# Fitting a nanobody to a DNA ligase BRCT domain

The nanobody covers a helix, neighbouring strands and flanking loops on the BRCT domain of DNA ligase from *Endomicrobium trichonymphae*. All structures and binding effects here are computed, and only experiments could confirm them.

Target sequence: QSGTQFDGKMFVLTGELKNHTREQAGKIIRSLGGKVASSVSKKTDYIVAGVNAGSKLKKAKELNVKIVDEAEFDILTGKLSLIENTKF

Starting nanobody: EVQLVESGGGLVQPGGSLTLSCAASGSTSGISAMAWYRQAPGKKRELVAGIISNGMIVYMDSVKGRFTISRDNAKNSVYLQMNSLRAEDTAVYYCAAVQRSSGGKGDATDYWGQGTLVTVSS

Predicted complex (target, then binder):
């Protein structure tokens, strides 16, 4: 799914994601109009936190940046559609 | 296990309004995100709007300003107020939810409702 639902929004990725590489998650964010930065700042709108997230997650909490885990990221980016053909 | 039941679909004229509701029942603790997706004939299922427990809300471009998602956390229910409806909004609308396993770090499980049909026709 492409669009602009993240237009003007700055993301930081941290930790290990289960369903995506960081490159894949970054591509998803950019396809929805968002930007990805390497460090957390007061301009950061969201941090996407996988497992073993480190100092970036701590910084995000200090700056009151909204935290999104991978499952929440997947539902909000339309990636639940990747499972539509896995009915068993 | 969680069951999602949508309601509120129907036939409406362009410019009209509908409110969709989705109630989660069963073992509902740990639901962290709820969303509306839709699928029009011949199209892939696409996100319409989503809301997570930290207050983040997302809308697809074509519905911004016309649709409003809201959530009642106590009832594990999500709503979609659809105003200024257009023919291109015609679709089956699905409720989706993500639940984390109780007790911490387990995998999330996603659930889907059966869908409710919205038809916008003059």

Numbering is sequential along each chain, with no antibody scheme. Residues belong to the binder unless marked as the target's. Each round modifies the running best, and substitutions carry forward only where stated.

## Methionine 56 to arginine, valine 58 to isoleucine, valine 98 to isoleucine

Do these substitutions sacrifice binding strength? Yes, predicted strength drops sharply.

Met56 lies against target Phe6, Tyr46 and Leu76, Val58 against target Leu76, and Val98 against target Ile75. The variant cannot be placed reliably. Putting a charge in a hydrophobic patch may hurt, but no substitution is tested alone.

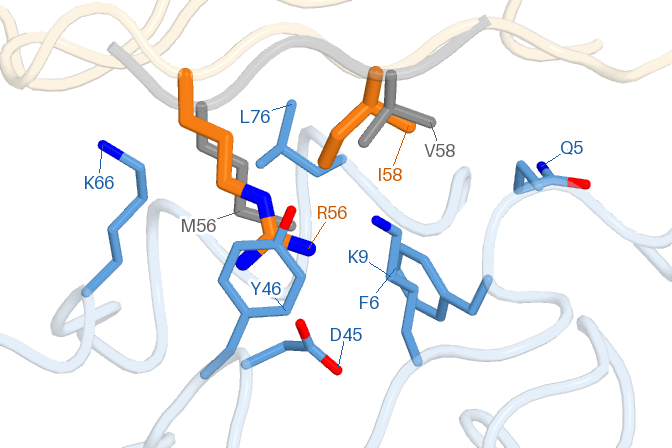
Methionine 56 to arginine and valine 58 to isoleucine, overlaid on the earlier pose near target Phe6, Tyr46 and Leu76 (old side chains gray, new orange, target blue). Throughout, dashed lines are the polar contacts of just the one model drawn; the description keeps to bonds found in a majority of the models.

## Serine 32 to tyrosine, alanine 35 to threonine

How does this CDR1 pair change binding? It severely erodes predicted binding.

Beforehand, Ser32 grazes target Glu72 and Ala35 rests on target Ile75. Afterwards no dependable pose emerges, perhaps because one or both larger side chains crowd the helix.

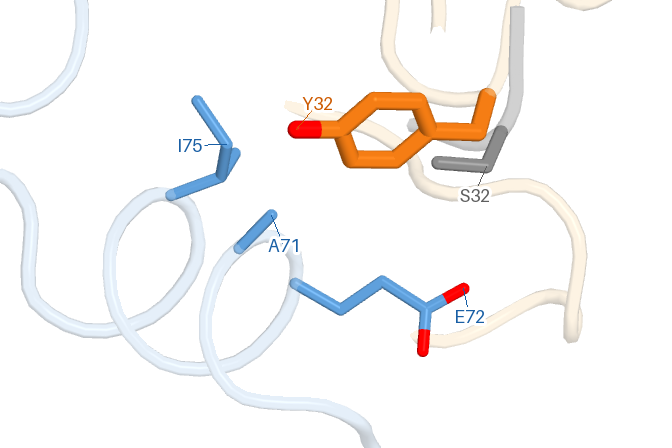
Serine 32 to tyrosine, near target Glu72 and Ile75.

## Methionine 56 to phenylalanine

Does this CDR2 substitution reduce binding? Yes, modelled binding falls.

The ring keeps methionine's partners and adds target Phe11 and Val68, so the contacts do not explain the loss. Flexible methionine may simply fit with less strain.

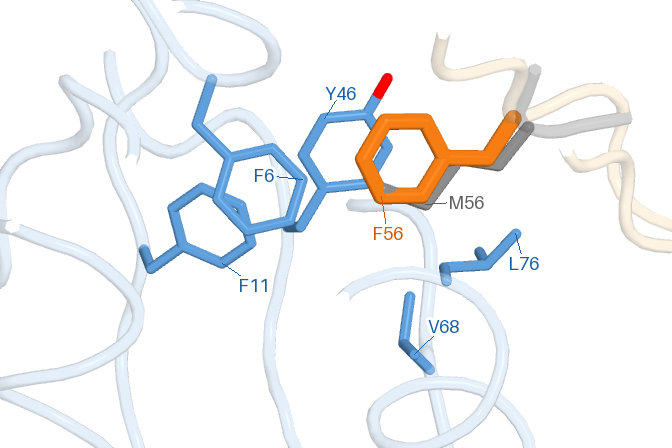
Methionine 56 to phenylalanine, among target Phe6, Phe11, Tyr46, Val68 and Leu76.

## Alanine 33 to proline, methionine 56 to glutamate

Does this pair give the target a stronger partner than the running best? No, a weaker one is predicted.

Pro33 adds contact with target Glu72. Glu56 hydrogen-bonds to target Tyr46 and forms a salt bridge with target Lys66, but leaves target Phe6 and Leu76, while Asn54 loses its hydrogen bonds. The polar gains apparently fail to cover the losses.

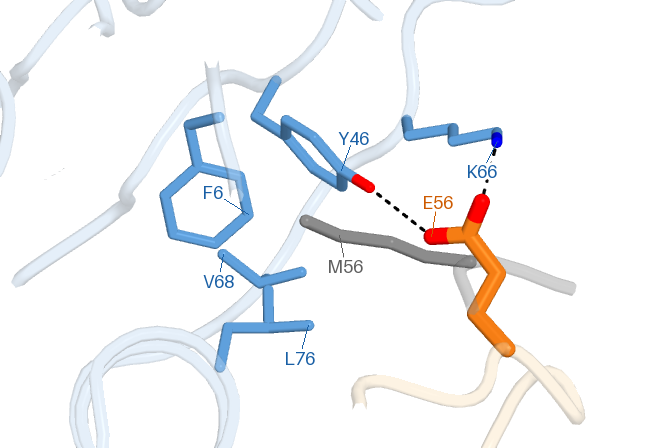
Methionine 56 to glutamate, near target Tyr46 and Lys66.

## Alanine 35 to leucine, isoleucine 52 to glutamine, aspartate 107 to glutamate

Does this combination sacrifice binding strength? Yes, much of the predicted strength goes.

Ala35 contacts target Ile75, Ile52 covers target Val68, Glu72 and Leu76, and Asp107 pairs with target Lys18. The variant has no trustworthy pose, so crowding at 35 and polarity at 52 remain only suspects.

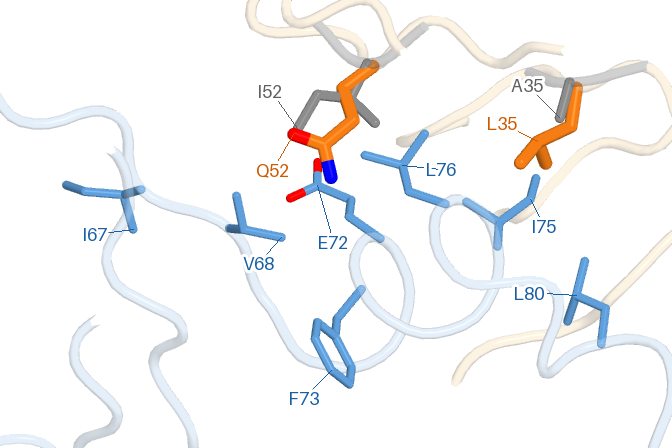
Isoleucine 52 to glutamine and alanine 35 to leucine, overlaid on the earlier pose near target Ile75 and Leu76.

## Methionine 34 to tryptophan, glycine 50 to methionine

What does this pair do to binding? It erodes computed binding.

Position 34 loses its faint touch on target Ile75. Met50 presses on target Leu76, which glycine only skims, and target Lys79. The binder shifts, separating Ala33, Ala35 and Tyr37 from target Ile75, as though the added bulk props it away.

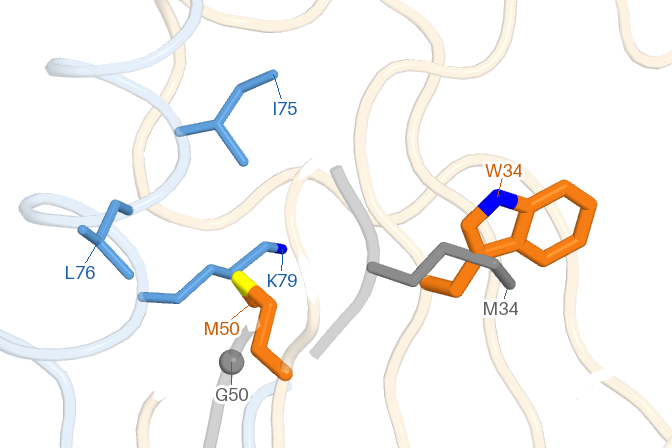
Glycine 50 to methionine and methionine 34 to tryptophan, near target Ile75, Leu76 and Lys79.

## Aspartate 107 to valine

Does this CDR3 substitution reduce binding? No, predicted binding holds about level.

The salt bridge to target Lys18 disappears, and valine finds no lasting partner. Either the bridge matters little or gains elsewhere, such as Ser32 bonding to target Glu72, compensate. The running best keeps aspartate.

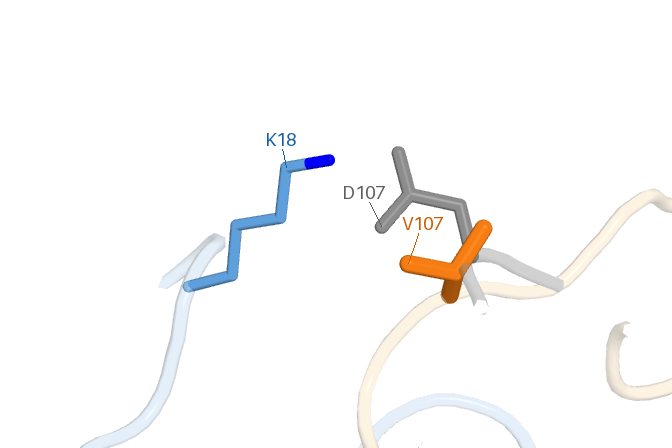
Aspartate 107 to valine, beside target Lys18.

## Aspartate 110 to asparagine

Does this substitution give the target a stronger partner? Yes, a stronger one is predicted, and it becomes the running best.

Both side chains lie against target Leu80, and Asn54 gains contact with target Lys66, which explains little. Asparagine keeps the shape, drops the charge and can donate hydrogen bonds, which may suit this target loop.

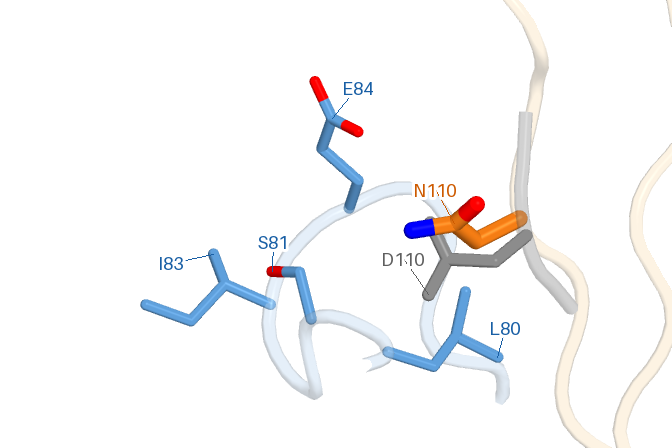
Aspartate 110 to asparagine, near target Leu80, Ser81 and Glu84.

## Tyrosine 59 to phenylalanine, lysine 105 to isoleucine, asparagine 110 to aspartate

Is binding strength sacrificed here? Yes, computed strength declines.

Position 59 still only brushes target Gln5, and Ile105 gains contact with target Ala49. Asp110, however, lets go of target Leu80. Undoing the previous round's gain is a likely cause, though the other changes may contribute.

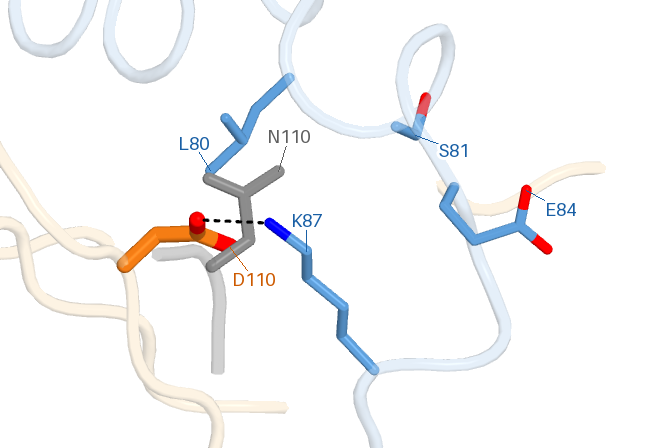
Asparagine 110 to aspartate, near target Leu80 and Glu84.

## Tyrosine 59 to arginine

How does this CDR2 substitution change binding? It greatly erodes predicted binding.

Both residues hardly reach target Gln5, and Lys64 loses a hydrogen bond to the backbone of target Thr4. Those contacts scarcely explain so large a loss. Tyrosine's ring may support the nanobody's own structure.

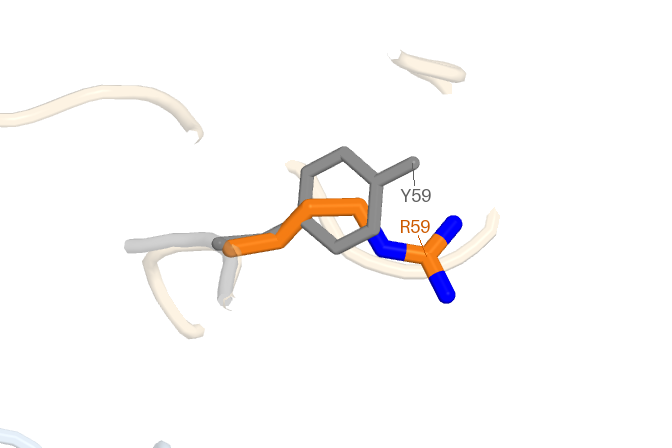
Tyrosine 59 to arginine, with no target residue close enough to draw.

## Isoleucine 52 to leucine, serine 53 to asparagine, asparagine 54 to phenylalanine

Do these CDR2 substitutions reduce binding? No, predicted binding increases, and all three carry forward.

Leu52 keeps target Glu72 and Leu76 but releases target Val68, while position 53 loses a marginal contact. Phe54 trades hydrogen bonds with the strand for packing against target Tyr46, Lys66 and Val68. Covering that nonpolar surface plausibly helps, although the credit belongs to the group.

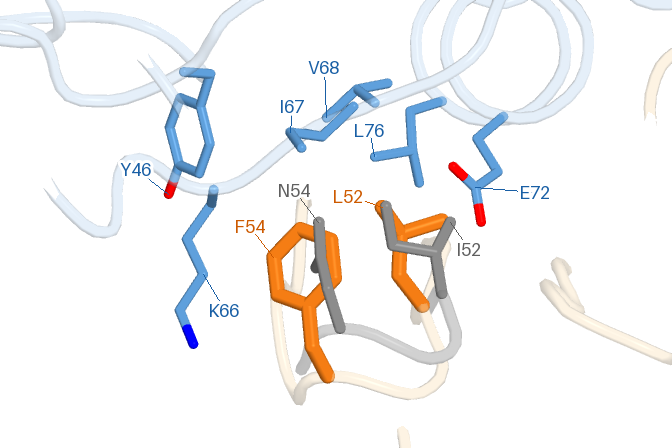
Asparagine 54 to phenylalanine and isoleucine 52 to leucine, near target Tyr46, Lys66, Val68 and Leu76.

## Methionine 56 to tyrosine, valine 98 to tyrosine

Does this pair make a stronger partner than the running best? No, a much weaker one is expected.

Met56 occupies the patch around target Phe6, and Val98 meets target Ala71, Ile75 and Leu80. With the tyrosines, the pose becomes uncertain, suggesting that at least one ring is too large.

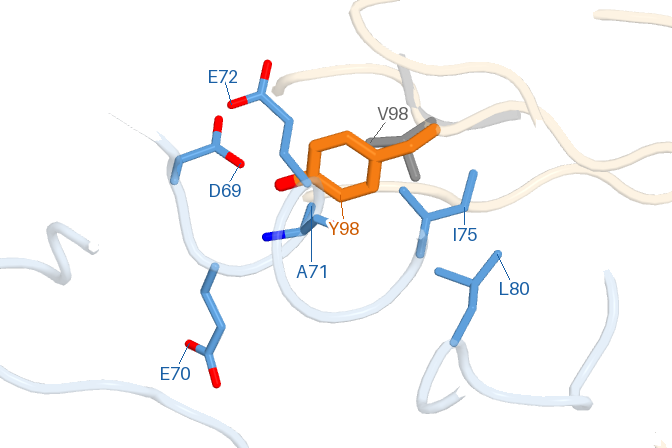
Valine 98 to tyrosine, overlaid on the earlier pose near target Ala71, Ile75 and Leu80.

## Alanine 96 to tyrosine, asparagine 110 to aspartate

Does this CDR3 pair sacrifice binding strength? Yes, the predicted sacrifice is large.

Tyr96 presses on target Ile75, which alanine only grazes, but the binder shifts and Ala33 and Ala35 lose that same residue. Asp110 gives up target Leu80 and the hydrogen bonds Asn110 now makes to the target backbone at Ser81 and Asn85. Both bulk and charge may contribute.

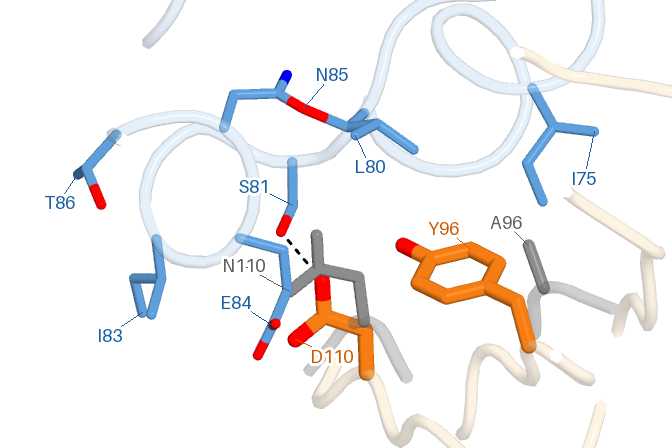
Asparagine 110 to aspartate and alanine 96 to tyrosine, near target Ile75, Leu80 and Ser81.

## Alanine 33 to proline, phenylalanine 54 to asparagine, valine 98 to isoleucine

What happens to binding with these substitutions? Modelled binding weakens greatly.

Pro33 again adds target Glu72, but Asn54 only skims the strand that phenylalanine covers, and Ile98 loses target Ile75. Reduced hydrophobic packing is a reasonable explanation, with no single culprit established.

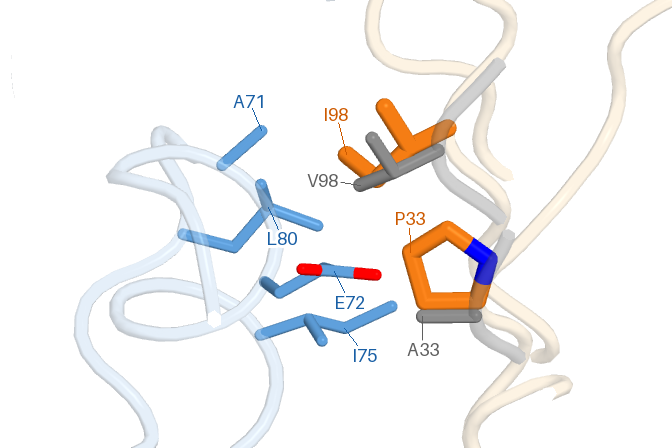
Valine 98 to isoleucine and alanine 33 to proline, near target Glu72 and Ile75.

## Valine 98 to tyrosine

Does this substitution alone reduce binding? Yes, it cuts predicted binding sharply.

Even with Met56 intact, no reliable pose appears. Valine's niche between target Ala71, Ile75 and Leu80 seems unable to take tyrosine.

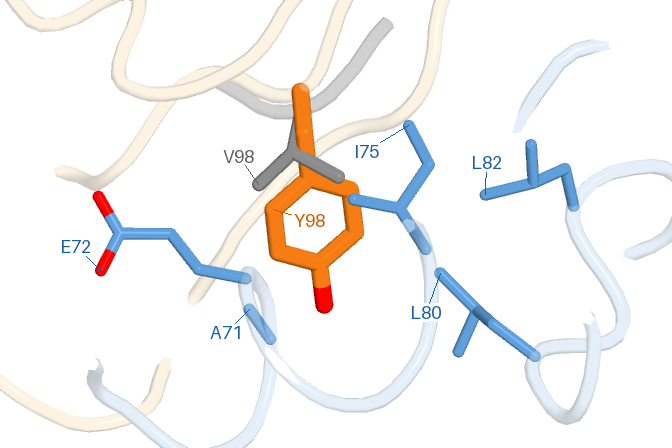
Valine 98 to tyrosine, near target Ala71, Ile75 and Leu80.

## Valine 98 to phenylalanine

Does phenylalanine give the target a stronger partner than the running best? No, a far weaker one is predicted.

The binder adopts a different pose, with Phe98 on target Ile75 and Lys79 and away from target Ala71 and Leu80. Since phenylalanine lacks tyrosine's hydroxyl, ring size is probably the shared problem.

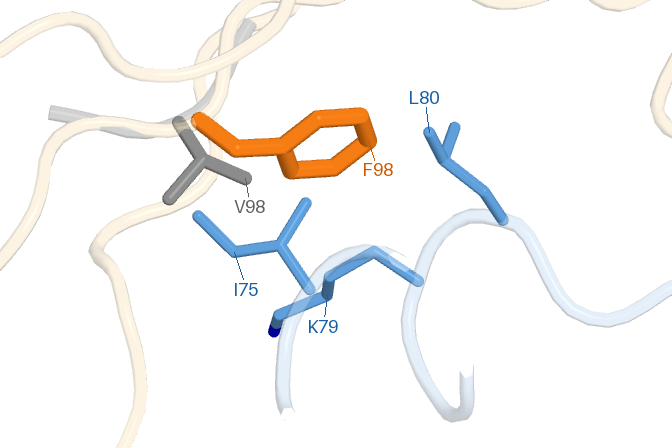
Valine 98 to phenylalanine near target Ile75, Lys79 and Leu80, with the old binder overlaid on the new pose.

## Alanine 33 to glycine, lysine 105 to arginine

Does this pair sacrifice binding strength? No, predicted strength improves, and both join the running best.

Gly33 retains just a trace of alanine's contact with target Ile75, and neither residue at 105 holds the target steadily. The contacts do not explain the gain or show which substitution provides it.

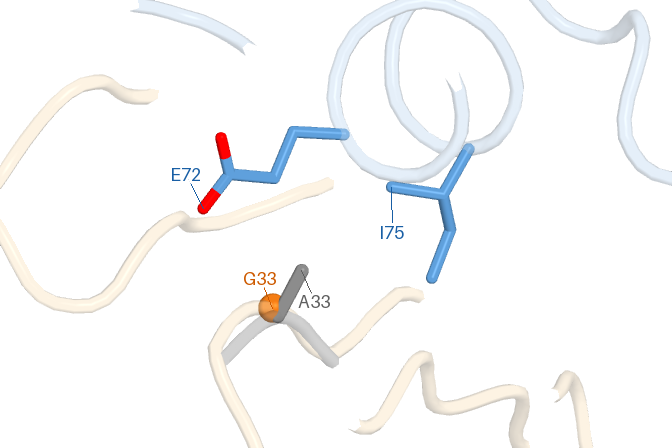
Alanine 33 to glycine, near target Glu72 and Ile75.

## Threonine 109 to leucine, asparagine 110 to valine

How does this CDR3 pair change binding? It strongly erodes computed binding.

Leu109 loses threonine's contact with target Asn85. Val110 keeps target Leu80 and a main-chain bond to target Asn85, but cannot reproduce asparagine's side-chain hydrogen bonds to the target backbone at Ser81, Ile83, Asn85 and Thr86. Losing that network probably matters, though the substitutions are not separated.

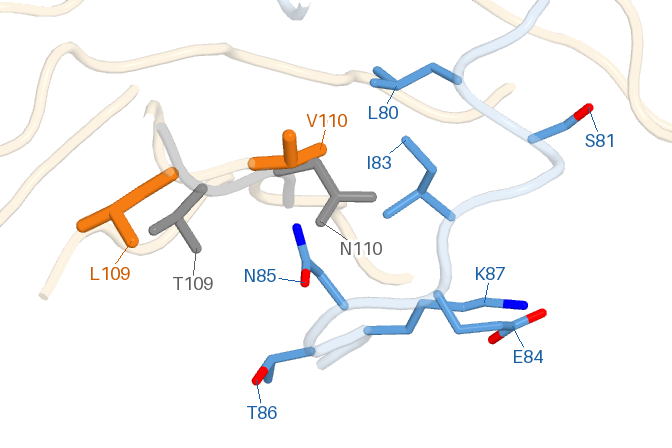
Asparagine 110 to valine and threonine 109 to leucine, near target Ser81, Ile83, Asn85 and Thr86.

## What this target wants from a binder

The best design overall: EVQLVESGGGLVQPGGSLTLSCAASGSTSGISGMAWYRQAPGKKRELVAGILNFGMIVYMDSVKGRFTISRDNAKNSVYLQMNSLRAEDTAVYYCAAVQRSSGGRGDATNYWGQGTLVTVSS

It carries Gly33, Leu52, Asn53, Phe54, Arg105 and Asn110. Its modelled interface is confident, and its predicted binding is far better than the starting design's.

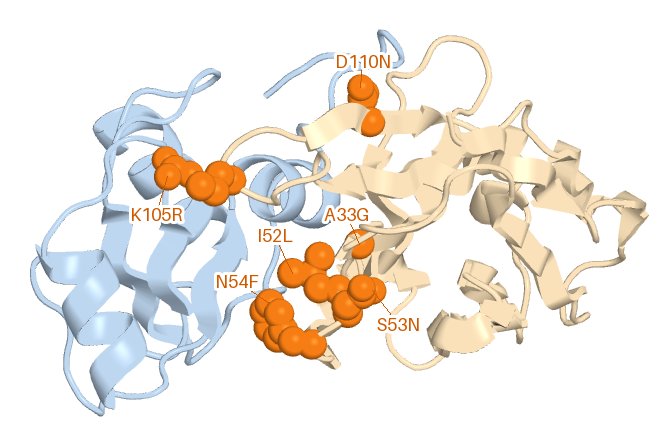
The final complex, with the target pale blue, the binder pale orange and changed side chains as orange spheres.

The predictions favor a close fit around target Ile75, with small side chains at 33, 35 and 96 and valine at 98. Nearby, Tyr37 hydrogen-bonds to the helix backbone and Arg100 pairs with target Asp69 and Glu72, though neither is varied.

Over target Phe6, Tyr46, Val68 and Leu76, they favor hydrophobic cover from aliphatic Leu52 and Val58, aromatic Phe54 and flexible Met56. Along the target's C-terminal loop, they favor a neutral hydrogen-bonding side chain at 110, where asparagine gives the only gain traced to a single substitution.

They disfavor rings at 56 and 98, arginine at 59, aspartate at 110 and combinations that add bulk against the helix, even when that bulk brings new contacts.